The target is the ECF RNA polymerase sigma factor SigL from Devosia.

Target sequence: MRTLMLAALDGDAVAYRALLSELTRYLRPWFVRRLTPAHAAHAEDLVQETLLAVHTKRHTYDRTRPFTAWLHAVAHHKFVDHIRRYAIRPTVPLDDDAPIFAPDKATDSADRHDVEVALALVPGRTADLIRQTRLEGATVAEAAALHNMSETAAKVSIHRGLKSLMQKFAGGGK

Starting binder sequence: SIVEQLRILVEEFEKKGLGAPFFKLFRIIMEEVREEVEEDDEEEREEIRNLLEYLESLWRRWRERRRREEE

Structure prediction before any mutation:
């Protein structure tokens, strides 16, 4: 998806059509998981609304960051709007499903600074993996690919980094 | 002990009055480290669940105070 998005931003119409097809295949189950079976039919409307939002917001994507983080923020925003508009009750609490840091202009700058101070306590690549996957909502698979590592290695690195942060905050750190 | 370290983490959150990003970060840490507790250690699993619920209650109270102040 990221490669097709970059080509589409550079004016490749064939890449853009391929991207829309891949987004549809990716987003449909993503929305279905967040809906009860009684509301599963809304997934098609949500996919179409999200594809339109991807088009209108395409230039807000930061090329240096994981595409899935940006995509999930766009999709979540459309999901929340749709659920509220039609008074649907989701299967997952909306506040828990939102990324902590959206990939657009950020959240409270003081809050971001405090989290970045904490992340500085672990190695830079590990801090990036944690930020991308746990705070910005990217998939582990895409974050791993961007850091040129296996998904398994990325999961191990994230786990060890989070445990190290716990130990440092609990005062038992080395 | 993982449970004792997690208890201290929740106490630091409560004592310092930390906001939304630290709540989410601490919750992420607790969920990840919980995976190291053995599946059949019901006592430790129950204690971690209780700590997570307590952290959630602190977060709800913080959110309600923040919303009242913005009105």
């Amino acid at each position: 998806m990221r490669t097709l998005m970059l080509a589409a931003l550079d004016g490749d119409a064939v890449a853009y059509r391929a991207l829309l097809s891949e987004l549809t295949r990716y987003l449909r189950p993503w929305f279905v998981r967040r809906l009860t079976p009684a509301h599963a039919a809304h997934a098609e409307d949500l996919v179409q609304e999200t594809l339109l939002a991807v088009h209108t917001k395409r230039h807000t994507y930061d090329r240096t960051r994981p595409f899935t983080a940006w995509l999930h923020a766009v999709a979540h925003h459309k999901f929340v709007d749709h659920i509220r508009r039609y008074a649907i009750r989701p299967t997952v609490p909306l506040d828990d499903d939102a990324p902590i840091f959206a990939p657009d202009k950020a959240t409270d700058s003081a809050d971001r600074h405090d989290v970045e101070v904490a992340l500085a306590l672990v190695p830079g690549r590990t801090a990036d993996l944690i930020r991308q996957t746990r705070l910005e909502g990217a998939t582990v698979a895409e974050a791993a690919a961007l850091h040129n590592m296996s998904e398994t290695a990325a999961k191990v690195s994230i786990h060890r980094g989070l445990k190290s942060l716990m130990q440092k905050f609990a005062g038992g750190g080395k | 002990s993982i449970v004792e370290q997690l208890r201290i983490l929740v106490e630091e959150f409560e004592k310092k009055g930390l906001g939304a990003p630290f709540f989410k970060l601490f919750r992420i840490i607790m969920e990840e480290v919980r995976e190291e507790v053995e599946e059949d250690d019901e006592e430790e699993r129950e204690e971690i669940r209780n700590l997570l619920e307590y952290l959630e209650s602190l977060w709800r109270r913080w959110r309600e105070r923040r919303r009242r102040e913005e009105e």

Every structure and every effect on binding described here is a model's prediction, not a measurement.

## Round 1: E12D + F22V

In the starting binder, the first parent, E12 grazes target F169 and F22 rests against target D114. With both replacements, predicted affinity falls sharply, and the parent stays. The model finds no convincing placement for the variant. Both side chains shrink, and valine suits helices poorly, so either packing or the fold may suffer.

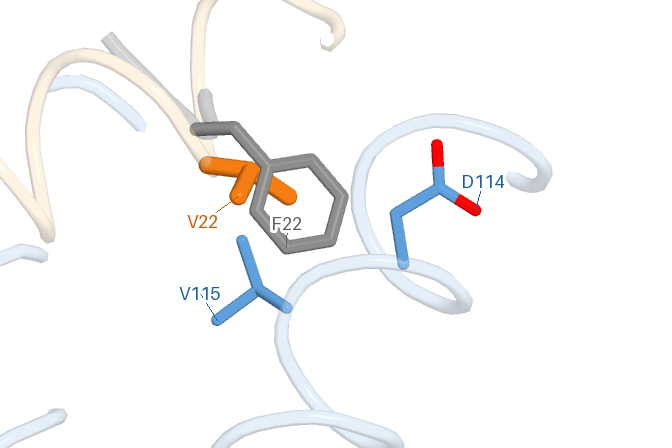
F22V near target D114 and V115, with the old side chain gray, the new one orange and target residues blue. Here and below, any dashes link polar atoms that lie close in one sampled model; only those that persist from model to model count as bonds in the text.

## Round 2: P21R + F22M

Binder P21 lies against target F101 and D111, while F22 meets D114. The variant ranks better and becomes the parent.

R21 forms a salt bridge with target D108 and contacts I100, D111 and R112, despite sharing the charge of R112. M22 reaches target V115 and A118 as well as D114, and the backbones of binder residues 20 to 22 hydrogen-bond to D111. Arginine plausibly suits this acidic patch, while flexible methionine fits the nonpolar surface beside it.

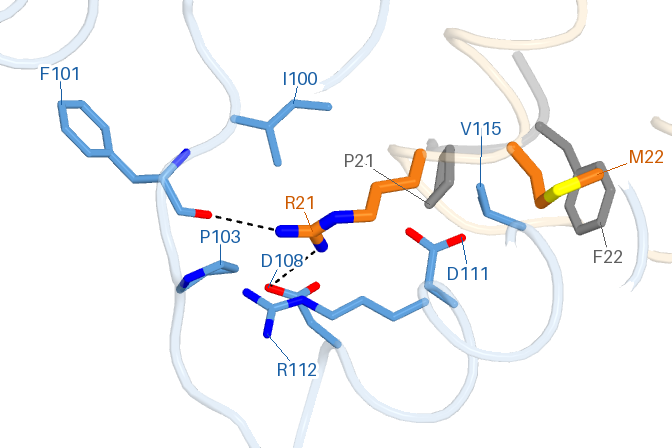
P21R + F22M among target I100, F101, D108, D111, R112 and V115.

## Round 3: L6W + F26L

Binder L6 sits against target M166, and F26 against target F169. This pair makes a far poorer predicted binder and is dropped. No reliable pose emerges. Tryptophan may crowd the site, or leucine may leave a gap where an aromatic ring was.

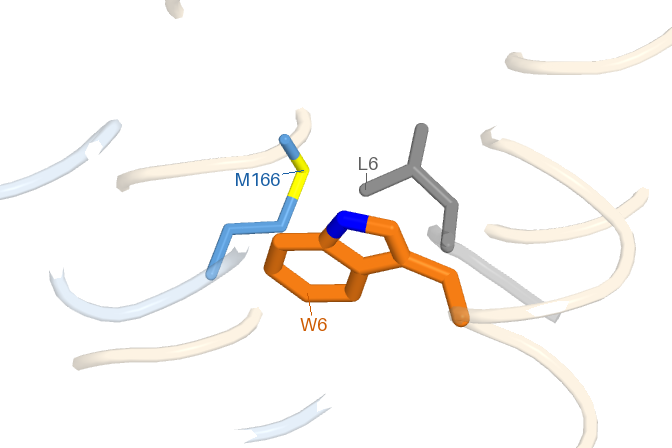
L6W beside target M166, with the variant overlaid on the parent's pose.

## Round 4: A20P + I28S

The backbone of binder A20 hydrogen-bonds to target D111, and I28 touches target R134 and L162. Predicted affinity rises, so both replacements are kept.

P20 now rests on D111, and S28 retains both of isoleucine's neighbors. Binder R21 gains a salt bridge to D111, and binder R63 regains one to target D95. Proline may steady the start of helix 2, and a small polar residue may sit more comfortably beside charged R134.

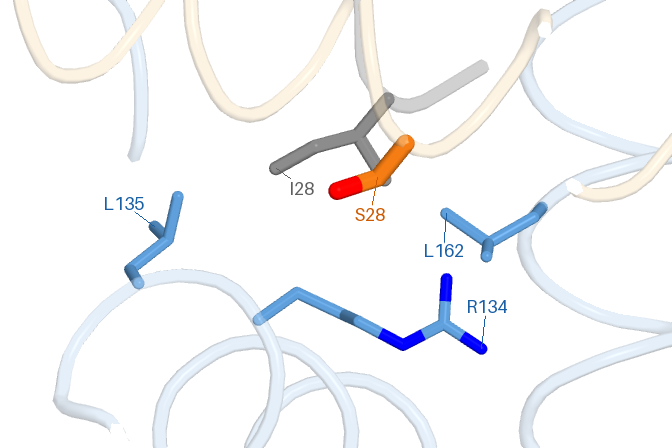
I28S beside target R134, L135 and L162.

## Round 5: Q5M + V33M

Binder Q5 contacts target M166 and A170, while V33 touches M166. By the model, the variant is more likely to bind, and it takes over as parent. M5 adds target Q167 to its contacts, and M33 reaches target K163. Long nonpolar side chains probably cover this helix face more fully, including the hydrocarbon part of the lysine.

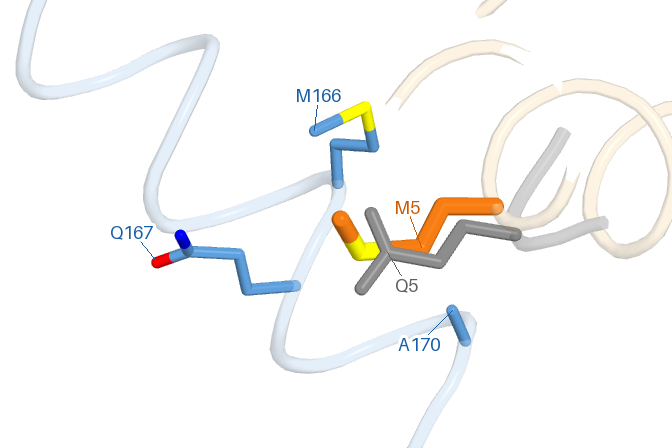
Q5M against target M166, Q167 and A170.

## Round 6: R27N + I29L

Binder R27 only brushes target D96, whereas I29 nestles against target L162, M166 and F169. The result ranks far worse, leaving the parent in place.

N27 makes no lasting contact. L29 trades F169 for target L165, and binder M22 loses target A118. Isoleucine's branching may matter to the fit, although removing a positive charge near D96 could also contribute.

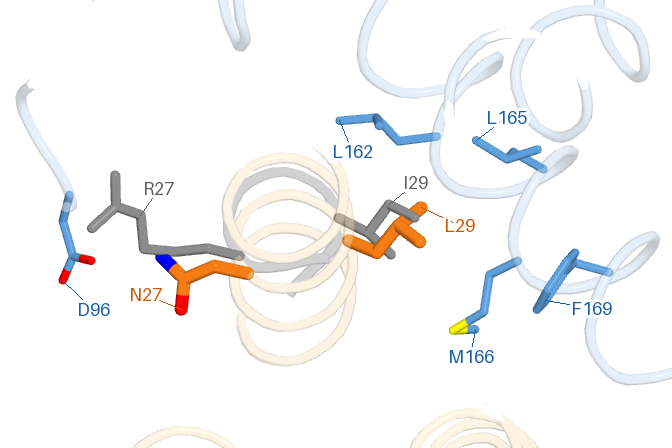
I29L + R27N with target D96, L162, L165, M166 and F169.

## Round 7: R21N + R27T

Binder R21 bridges to target D108 and D111 and touches I100, R112 and V115, while R27 skims D96. Predicted affinity drops steeply, and neither replacement is kept.

The pose shifts, with N21 holding only D111 and T27 making no stable contact. Binder K24 leaves target A98 and I100 for L135. Losing two positive charges near an acidic surface is a likely cause.

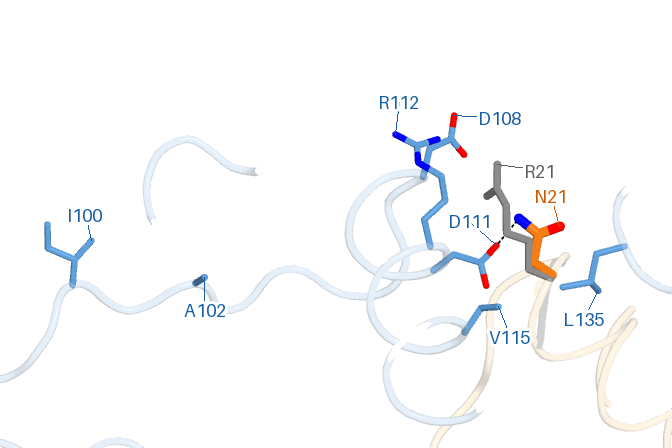
R21N near target I100, D108, D111, R112 and V115.

## Round 8: F23H + R60P

Binder F23 leans on target D96, and R60 has no consistent target partner. The variant is a poorer predicted binder, so the parent stands. Neither new residue holds a contact, and binder K24 loses its hydrogen bond to the backbone of target A98. Lost ring packing could be responsible, as could a proline disrupting helix 3.

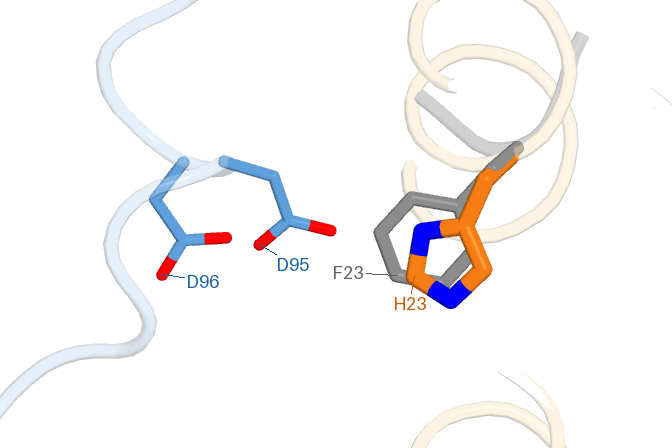
F23H beside target D95 and D96.

## Round 9: P20A + M33I

Binder P20 touches target I100 and D111, and M33 spans target K163 and M166. This design ranks worse and is set aside.

A20 recovers its backbone hydrogen bond to D111 but lacks proline's packing. I33 keeps methionine's partners, yet binder E36 loses its hydrogen bond to target H159. Small losses of fit at either site may explain the decline.

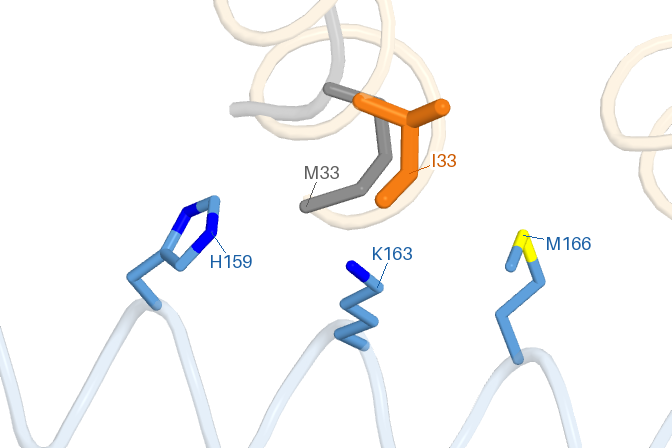
M33I with target H159, K163 and M166.

## Round 10: I2V + E32K

Binder I2 scarcely reaches target M166. E32 forms a salt bridge with target R134, hydrogen-bonds to H159 and touches L162. The model judges the variant much less likely to bind, and the parent is retained.

The binder adopts a different pose, with V2 grazing target H55 and R58 and K32 lacking a steady partner. The charge reversal is the likelier cause, since lysine would be repelled by R134.

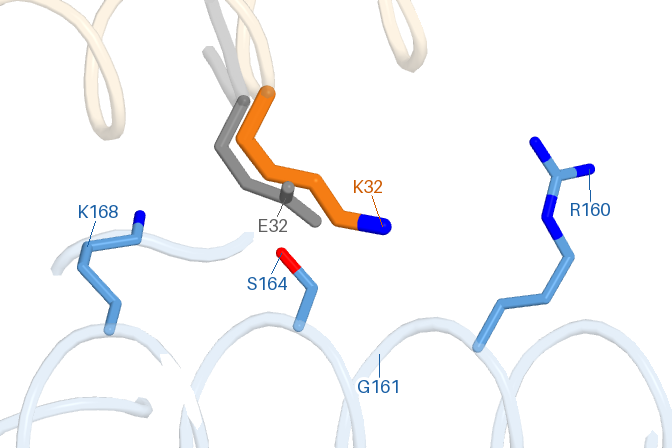
E32K with target R160, G161, S164 and K168, with the parent overlaid on the variant's pose.

## Round 11: M5K + S28N

Binder M5 covers target M166, Q167 and A170, while S28 adjoins target R134. Predicted affinity falls, and the parent is unchanged. K5 loses Q167 and puts a charge beside nonpolar residues, which may be costly. N28 adds a hydrogen bond to R134, so an extra bond does not guarantee a better design.

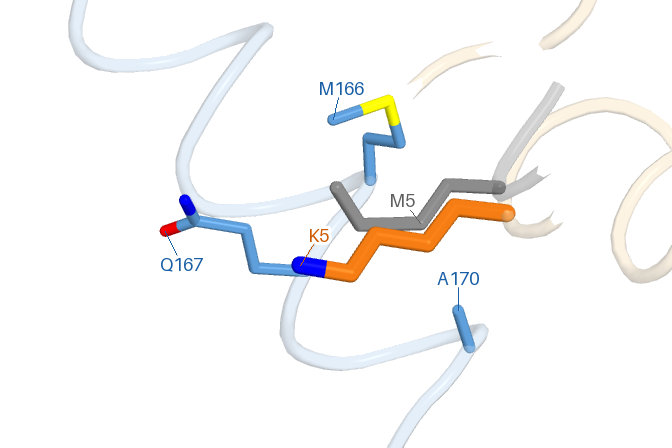
M5K by target M166, Q167 and A170.

## Round 12: R21A + S28I

Binder R21 pairs with target D108 and D111, and S28 touches target R134. The combination ranks worse and goes no further.

A21 contacts only D111, without a salt bridge. I28 reaches target L162, but binder M22 and L25 lose target A118 and L165, respectively. The missing charge probably matters, though added bulk at 28 may also disturb the packing.

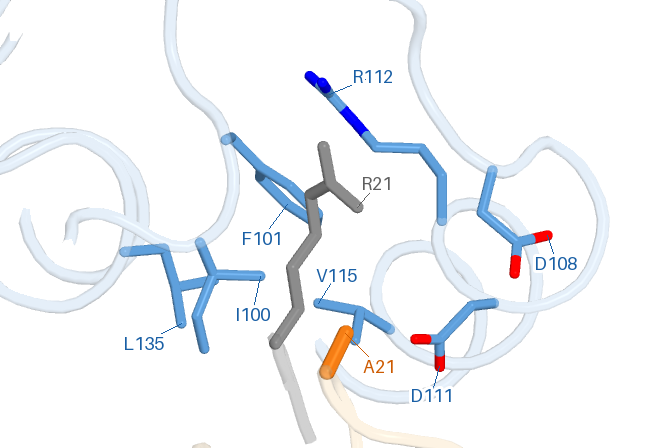
R21A among target I100, F101, D108, D111, R112 and V115.

## Round 13: L25M + M33Q

Binder L25 lies on target L165, and M33 on target K163 and M166. A much poorer predicted binder results, and it is discarded. The binder docks differently, with M25 on target L52 and Q33 hydrogen-bonded to target H55. Reshaping one nonpolar contact and making another polar may undermine the original site.

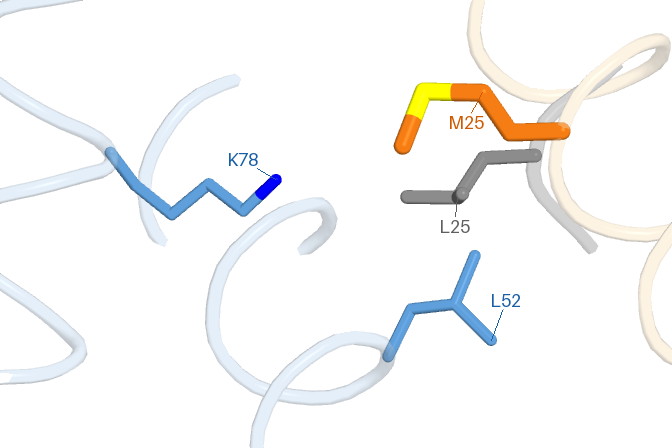
L25M with target L52 and K78, with the parent overlaid on the variant's pose.

## Round 14: R21P + E36S

Binder R21 engages target D108 and D111, while E36 forms a salt bridge with target K163 and a hydrogen bond with H159. The variant is less likely to bind, by the model, and the parent remains.

P21 touches only target D111 and V115, and S36 hardly reaches H159. Binder M22 and K24 also lose hydrogen bonds. Removing charge pairs at both ends of helix 2 probably loosens its hold.

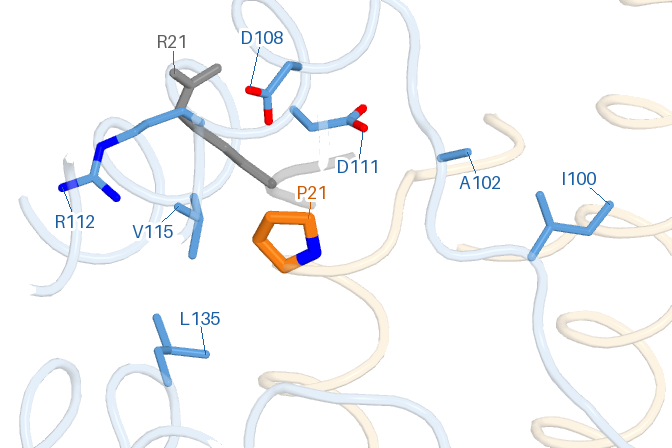
R21P near target I100, D108, D111, R112 and V115.

## Round 15: S28P + R63K

Binder S28 borders target R134, while R63 touches target D95 and forms a salt bridge with D96. The pair ranks far worse and is not adopted.

P28 still meets R134, and K63 keeps the salt bridge but loses D95. Packing rearranges along helix 2, where binder I29 loses target F169 and E32 no longer rests against H159. A mid-helix proline, unable to donate a backbone hydrogen bond, is the likelier cause.

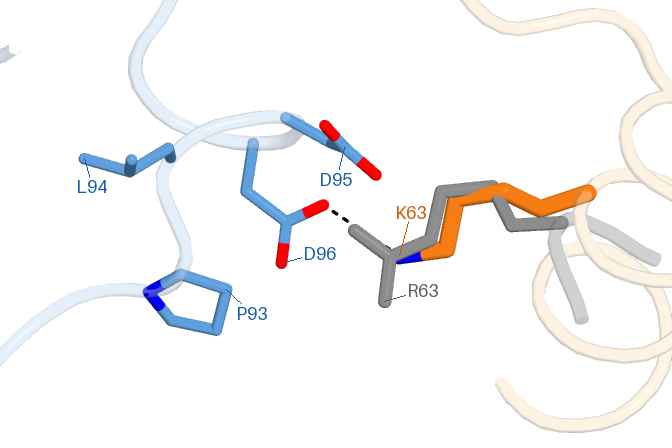
R63K beside target P93, L94, D95 and D96.

## What this target wants

The best design is the parent from round 5, carrying Q5M + A20P + P21R + F22M + I28S + V33M. It ranks far better than the start, and its interface is predicted with confidence.

Final binder sequence: SIVEMLRILVEEFEKKGLGPRMFKLFRSIMEEMREEVEEDDEEEREEIRNLLEYLESLWRRWRERRRREEE

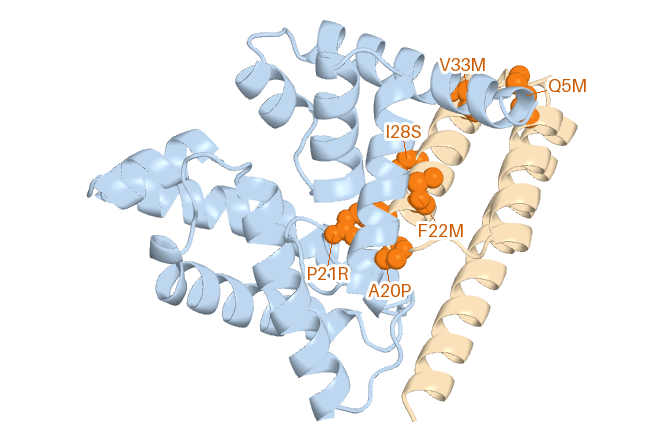
The final complex, with the target pale blue, the binder pale orange and side chains that differ from the start as orange spheres.

Replacements always came in pairs, so individual preferences are inferences. The predictions favor nonpolar cover of target L162, L165, M166, F169 and A170, supplied by binder M5, L6, I8, L9, L25, F26, I29 and M33, with M22 reaching target V115 and A118.

Around this patch, they favor complementary charges: binder R21 for target D108 and D111, R63 for D96, E32 for R134 and H159, and E36 for H159 and K163. Proline appears to suit binder position 20, and small, polar serine position 28.

The predictions argue against removing or reversing those charges, putting polar residues at binder positions 5 or 33, reshaping the fitted nonpolar side chains, and placing proline in the middle of a helix.